# Designing a minibinder against a Bacillota recombinase family protein

The target is a recombinase family protein from Bacillota, possibly a single domain of it.

Target sequence: MKKKLKAWIFCRVAPHSPTSLLTFQKEQLEEIAEACNMEVVGTTQVISDGKWLNGFEIKSLLIQIRRKKFDILLINSPYRISIYPDVYEEFETICRLYNVKVLTYMDYISK

Starting binder sequence: MKVKELYIAYNLSAEELEKIAKKVGKKIKEVAPNADVSFDADIGGILISINDDDDDDDDEDYLLELLMDLLEEEIEKIAAA

Co-folded model of the target and the binder:
Amino acid sequence: MKKKLKAWIFCRVAPHSPTSLLTFQKEQLEEIAEACNMEVVGTTQVISDGKWLNGFEIKSLLIQIRRKKFDILLINSPYRISIYPDVYEEFETICRLYNVKVLTYMDYISK
Amino acid sequence: MKVKELYIAYNLSAEELEKIAKKVGKKIKEVAPNADVSFDADIGGILISINDDDDDDDDEDYLLELLMDLLEEEIEKIAAA
Repeated sequence: MKKKLKAWIFCRVAPHSPTSLLTFQKEQLEEIAEACNMEVVGTTQVISDGKWLNGFEIKSLLIQIRRKKFDILLINSPYRISIYPDVYEEFETICRLYNVKVLTYMDYISK
Repeated sequence: MKVKELYIAYNLSAEELEKIAKKVGKKIKEVAPNADVSFDADIGGILISINDDDDDDDDEDYLLELLMDLLEEEIEKIAAA
């Protein structure tokens, strides 16, 4: 019955970064979704400092996670969610609570 | 300055995304004139922006929940068509 996992792509760059860096992240993550036969149901692209979980983009993402809108969150690296490792670990714990797996580009290339 | 922005692109055509952004943008302006929802042709996605002069997290959380509800409602209408 269920054949494809649903994936959401999340891209973030720091302020004053070229927008081409957002496109580059998106393209890399789309390659993963295709290679793993995932259905990309949407993407988020944002320019922000990437610090705390009360950021506008993170709140939006958490709403979708709590509503179980996708199974896999595709990000280039944990740094895209937060520049602070302990904050990222908190985010990933929330994802696991709602059965969302975070898959990074580095995880993909290391298999 | 307290402008907060994000772009969301669903797996839909540009025409469908533009229609969604227009409908949601009209609905959100009725309740939150400081928020804007529009279509960005360069990104191929929906731009959500909030100009928040007060840093009140409770109001922002409510607005985000409402925005997501409105977006999902319009997406489901397209899927049912």

All structures and binding changes described here are computational predictions, not experimental observations.

## 1. D69E

In the binder's second helix, Asp69 forms a salt bridge with the target's Arg67. D69E keeps the charge and lengthens the side chain by one carbon. Modelled in complex with the target, this variant appears to be a weaker binder, so the starting design remains the incumbent.

Glu69 touches Arg67 without forming the bridge. Binder Leu64 gains contact with target Ser60, but binder Glu65 loses its hydrogen bond to the Arg67 backbone, and binder Glu72 its salt bridge with target Lys69. The extra length probably disturbs a network that depends on geometry as well as charge.

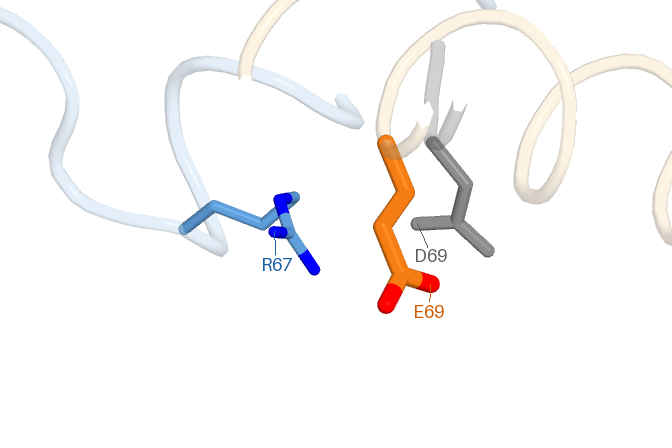
D69E beside target Arg67, with the old side chain gray, the new one orange and target residues blue. Each close-up shows one of several predicted models, with close polar atoms joined by dashes; the discussion ignores those that don't recur across predictions.

## 2. I48R

Ile48, in the binder's third strand, rests against the target's Phe56. I48R substitutes a long, positively charged side chain. The prediction is that binding is sharply down, and Ile48 stays.

The model cannot place this variant on the target with confidence, so there are no new contacts to read. A plausible cause is the cost of putting a charge where a nonpolar side chain covers an aromatic ring.

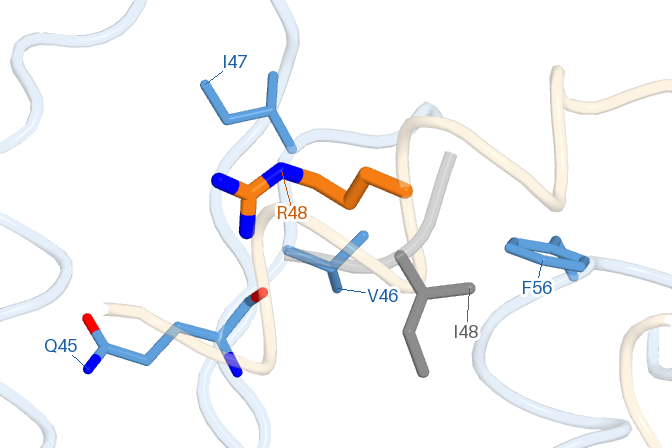
I48R laid onto the earlier design's pose, with target Gln45, Val46, Ile47 and Phe56.

## 3. Y7F

Tyr7, in the binder's first strand, makes a backbone-to-backbone hydrogen bond with target Gln45. Y7F removes only the ring's hydroxyl. With this change the binder is predicted to be far poorer than the incumbent, which is retained.

No reliable binding arrangement emerges. Phenylalanine can make the same backbone bond, so the contacts do not explain a loss this large.

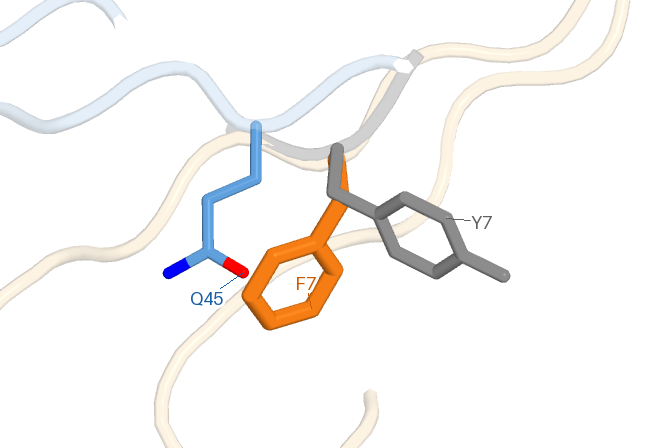
Y7F shown with target Gln45.

## 4. I43M

Ile43 sits in a binder loop and only grazes target Gln45. I43M trades its branched side chain for a longer, flexible one. Once the change is made, the modelled interaction is strengthened, and this variant becomes the incumbent.

Met43 lies properly against Gln45. Methionine's reach probably closes a gap that isoleucine leaves open, without introducing a charge.

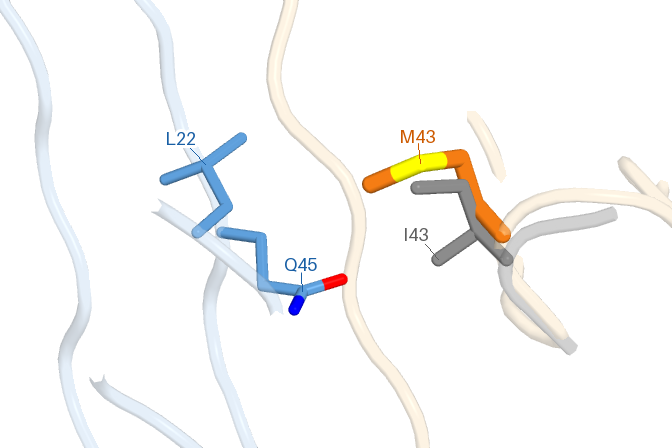
I43M shown with target Leu22 and Gln45.

## 5. K4E

Lys4, in the binder's first strand, leans on target Phe56. K4E reverses its charge. The computed verdict is an equivalent binder, and the change is not carried forward.

Glu4 also touches Phe56. Both side chains have a hydrocarbon stem, which suggests that the stem supplies the contact and the charged tip matters little.

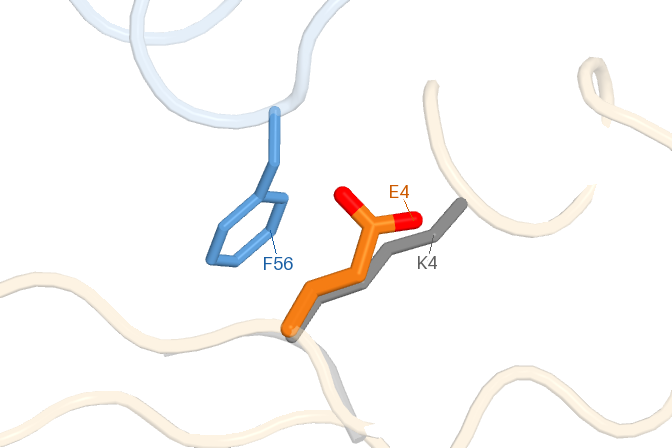
K4E shown with target Phe56.

## 6. A9S

Ala9, in the binder's first strand, pairs through a backbone hydrogen bond with target Thr43. A9S adds a hydroxyl. Given this change, the binder is expected to bind better, and the new incumbent carries both I43M and A9S.

Ser9 keeps the backbone bond, and the differences appear elsewhere. Binder Met43 reaches target Leu22, binder Asp57 forms a salt bridge with target Lys59, and binder Met68 gains contact with target Gln64. Meanwhile, binder Asn11 loses its backbone bond and packing with target Val41. The benefit may come from a small shift in how the binder sits, since the hydroxyl has no evident partner.

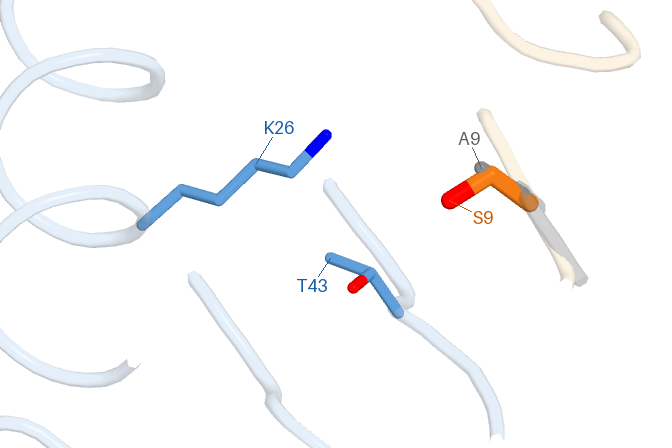
A9S shown with target Lys26 and Thr43.

## 7. E60L

Glu60, in the binder's second helix, touches target Phe56 and Lys59 and forms a salt bridge with the lysine. E60L makes the position nonpolar. In the modelled complex, this variant seems no different as a binder, so Glu60 is kept.

Leu60 touches both residues but cannot form the bridge, and binder Ile48 loses contact with Phe56. Nonpolar packing may offset these losses, or the bridge may contribute little.

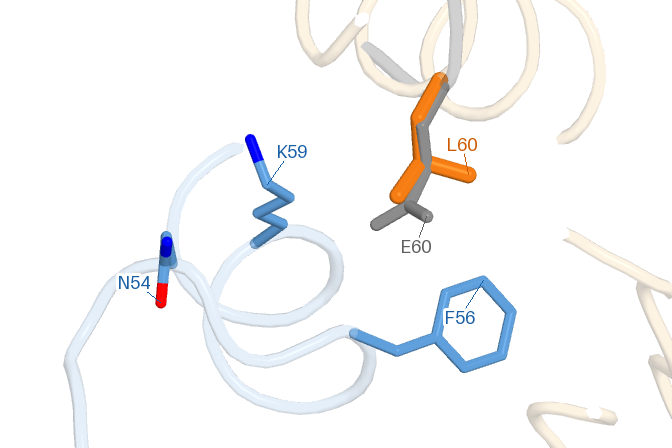
E60L shown with target Asn54, Phe56 and Lys59.

## 8. I8E

Ile8, in the binder's first strand, lies against target Trp8. I8E puts a negative charge there. Predicted binding falls steeply, and the incumbent stands.

The model finds no convincing position for this variant. A carboxylate pressed against tryptophan would shed water with little compensation, and glutamate also favors strands less than isoleucine does. Either effect could contribute.

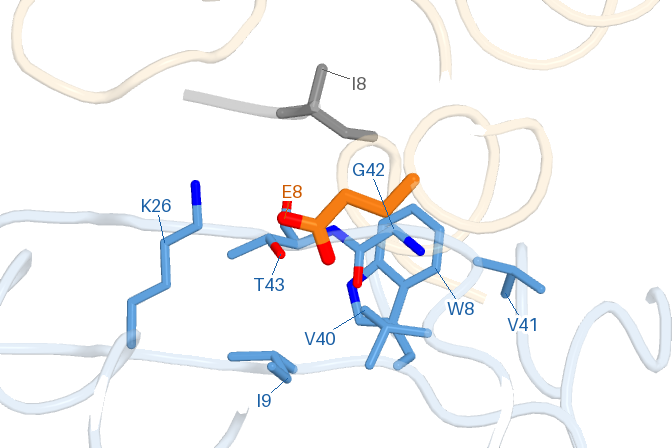
I8E laid onto the earlier design's pose, with target Trp8 and neighbors including Lys26, Val41 and Thr43.

## 9. E60M

E60M replaces the binder glutamate that touches target Phe56 and bridges to target Lys59 with a flexible, uncharged side chain. The variant is predicted to be on par with the incumbent and is not adopted.

Met60 retains only the Phe56 contact, and binder Ile48 again slips away from that ring. Together with E60L, this suggests that the salt bridge is dispensable. What all three side chains share is contact with Phe56.

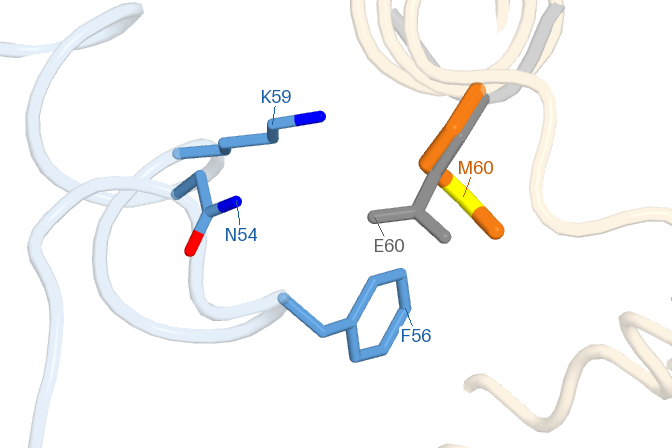
E60M shown with target Asn54, Phe56 and Lys59.

## 10. Y7K

In the incumbent, binder Tyr7 both rests against target Gln45 and bonds to its backbone. Y7K exchanges the ring for a flexible, positive chain. With this change, the computed interaction is undermined, so Tyr7 stays.

Lys7 keeps the backbone bond but not the packing. Binder Met43 also loses target Leu22 and Gln45, and binder Asp57 loses its bridge to target Lys59. Lysine may unsettle the neighboring Met43, though that would not account for the earlier Y7F result.

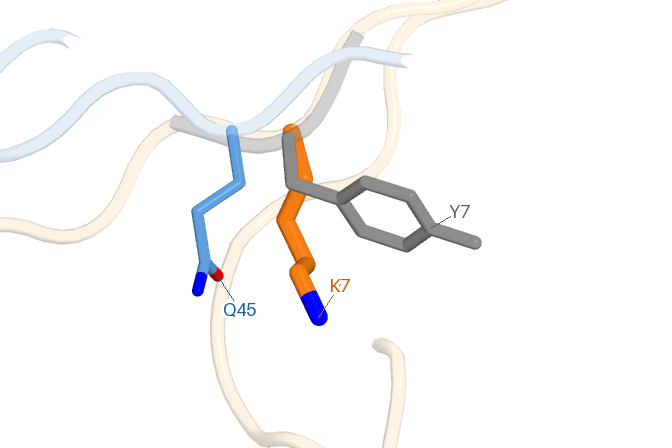
Y7K shown with target Gln45.

## 11. Y7T

Y7T replaces the same binder tyrosine, with its packing and backbone bond to target Gln45, by a small, branched residue. The prediction for this variant is equivalent binding, and the incumbent is unchanged.

Thr7 keeps the backbone bond and gives up the packing, but leaves Met43's contacts intact. A ring is therefore apparently unnecessary. Tyrosine and threonine share a hydroxyl that phenylalanine and lysine lack, but no bond from it to the target is seen, and Y7F was made in an earlier design, so this explanation is tentative.

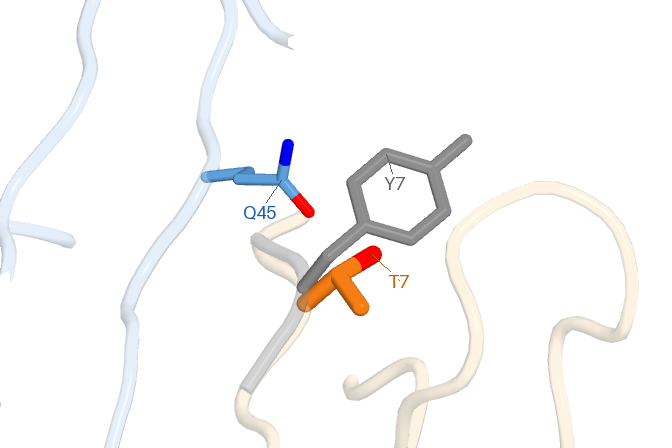
Y7T shown with target Gln45.

## 12. I50L

Ile50, in the binder's third strand, contacts target Phe56. I50L moves the side chain's branch point without altering its size. Given leucine, the binder is expected to bind no differently, and Ile50 is retained.

Leu50 meets the same ring. Nonpolar surface seems to matter more here than exact shape.

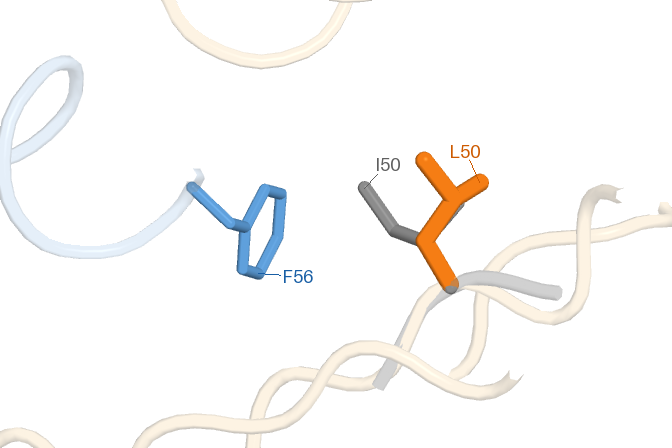
I50L shown with target Phe56.

## 13. I8N

I8N replaces the binder isoleucine lying against target Trp8 with a polar but neutral residue. Modelled with the target, this variant appears to be a much weaker binder, and Ile8 stays.

As with I8E, no dependable complex is predicted. Charge alone therefore cannot explain both results. More likely, the position needs isoleucine's nonpolar surface, its preference for strands, or both.

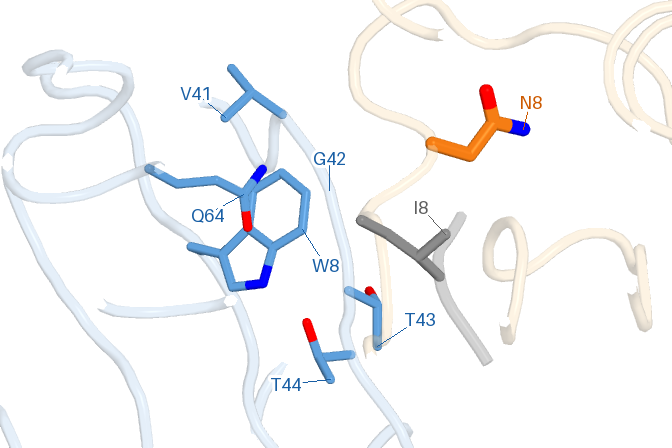
I8N laid onto the earlier design's pose, with target Trp8, Val41 to Thr44, and Gln64.

## 14. E5F

Glu5, in the binder's first strand, makes only glancing contact with target Val46 and Phe56. E5F introduces an aromatic ring. The model's call is that binding is flat, so the change is set aside.

Phe5 settles against target Ile47, while binder Met43 loses target Leu22. The gain and loss may cancel, or both may be minor. A new hydrophobic contact does not guarantee a better design.

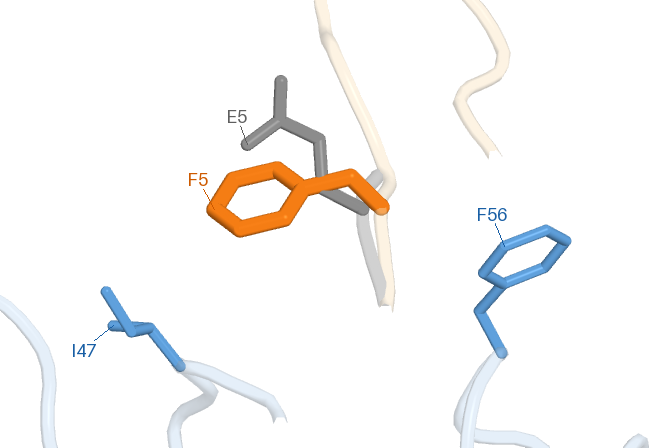
E5F shown with target Ile47 and Phe56.

## 15. I50Y

I50Y puts a larger, aromatic residue where binder Ile50 meets target Phe56. This binder is predicted to match the incumbent, which stays in place.

Tyr50 maintains the Phe56 contact, and binder Asp57 loses its bridge to target Lys59. With I50L, this suggests that position 50 accepts varied hydrophobic shapes but gains nothing from a ring.

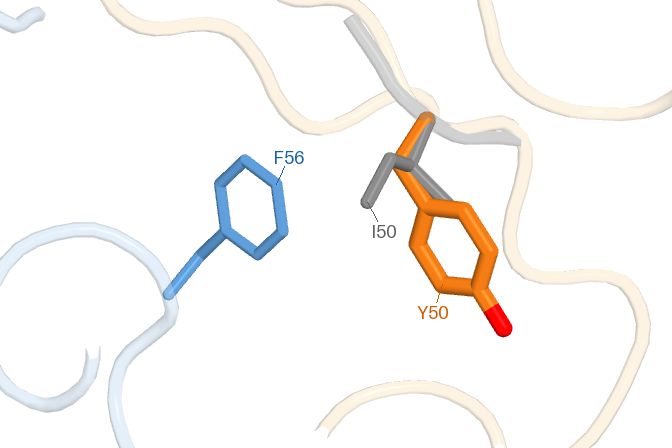
I50Y shown with target Phe56.

## 16. L6R

Leu6, in the binder's first strand, nestles among target Val46, Phe56 and Glu57. L6R places a positive charge among them. Once it is made, the predicted interaction is severely undermined, and Leu6 is kept.

The variant's placement on the target becomes uncertain. Although arginine could in principle pair with Glu57, its length and charge probably fit poorly between the valine and phenylalanine. I48R fared similarly beside the same ring.

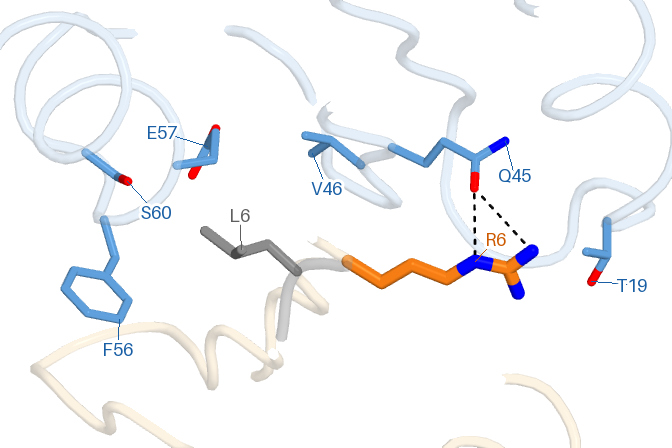
L6R laid onto the earlier design's pose, with target residues including Val46, Phe56 and Glu57.

## 17. D42E

Asp42, in a binder loop, has no consistent contact with the target. D42E lengthens it and keeps its charge. The modelled verdict is an equivalent binder, and the incumbent remains.

Glu42 finds no partner either, which probably explains the indifference. The bridge from binder Asp57 to target Lys59 disappears, again without apparent cost.

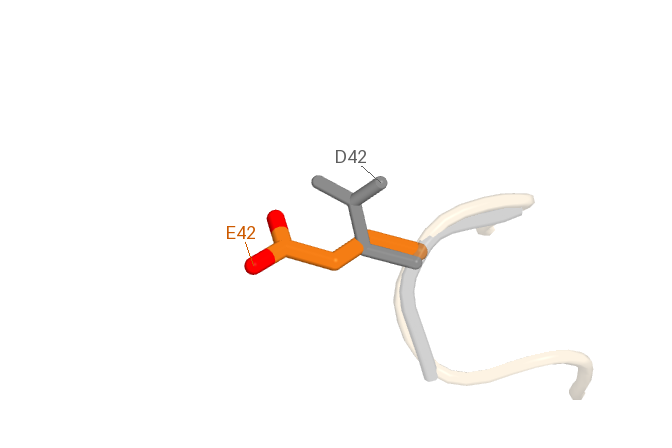
D42E, with no target residue close enough to be drawn.

## 18. M68H

Met68, in the binder's second helix, lies against target Ile63 and Gln64. M68H substitutes a ring able to donate and accept hydrogen bonds. With histidine here, the binder is expected to bind better, and this variant becomes the incumbent.

His68 keeps both contacts and adds a hydrogen bond to target Ser60. Binder Asn11 regains its backbone bond with target Val41, while binder Met43 loses target Leu22. Histidine likely suits this partly polar surface because it adds a bond without sacrificing the local packing.

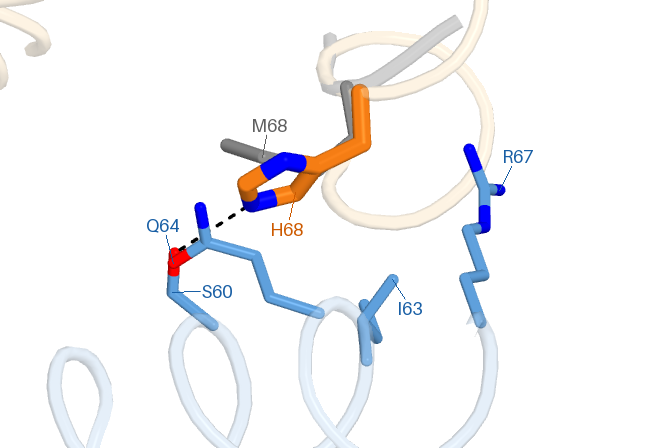
M68H shown with target Ser60, Ile63, Gln64 and Arg67.

## 19. D57H

Asp57, in the binder's second helix, now only brushes target Lys59. D57H replaces its negative charge with a mostly neutral ring. In the modelled complex, the variant binds about as well as the incumbent and is not adopted.

His57 just skims target Asn54 and Lys59. The position seems peripheral, consistent with its salt bridge coming and going in earlier variants.

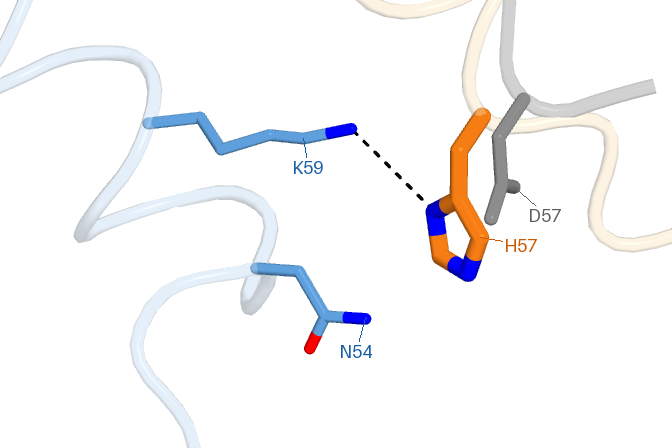
D57H shown with target Asn54 and Lys59.

## The final design

The best design combines I43M, A9S and M68H. It is predicted to bind far better than the starting binder, and its interface is modelled with confidence.

Final binder sequence: MKVKELYISYNLSAEELEKIAKKVGKKIKEVAPNADVSFDADMGGILISINDDDDDDDDEDYLLELLHDLLEEEIEKIAAA

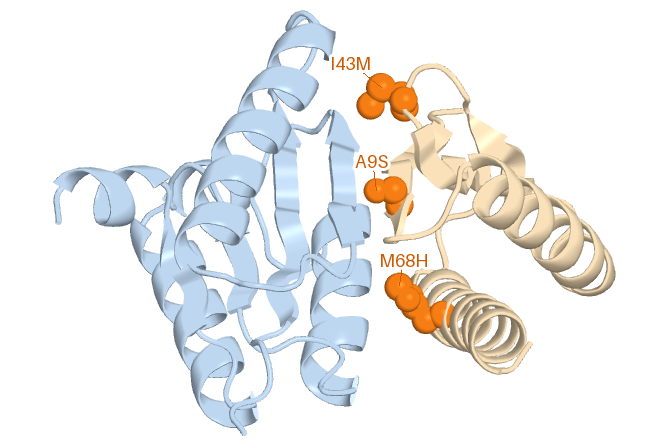
The final complex, with the target pale blue, the binder pale orange and side chains that differ from the start as orange spheres.

## What the target wants from a binder

The predictions favor a binder strand that pairs with the target's, through backbone bonds from Tyr7, Ser9 and the adjoining Asn11 to target Gln45, Thr43 and Val41. Position 9 does better with serine than alanine. Position 7 accepts tyrosine or threonine, but disfavors lysine and especially phenylalanine.

They also favor nonpolar cover for the target's aromatic residues. Binder Ile8 and Tyr10 meet Trp8, while binder Leu6, Ile48, Ile50 and Leu64 gather around Phe56. Avoid arginine at 6 and 48, and glutamate or asparagine at 8. Binder positions 4, 50 and 60 tolerate the replacements tried, all of which still touch Phe56, and the changes at 5, 42 and 57 make no clear difference.

Along the binder's second helix, the favored design sets Glu65, Asp69 and Glu72 against target Arg66, Arg67 and Lys69, with aspartate preferred to glutamate at 69. Finally, the predictions reward side chains that complete a partial fit: methionine at binder position 43 to reach target Gln45, and histidine at 68 to bond with target Ser60 while staying against Ile63 and Gln64.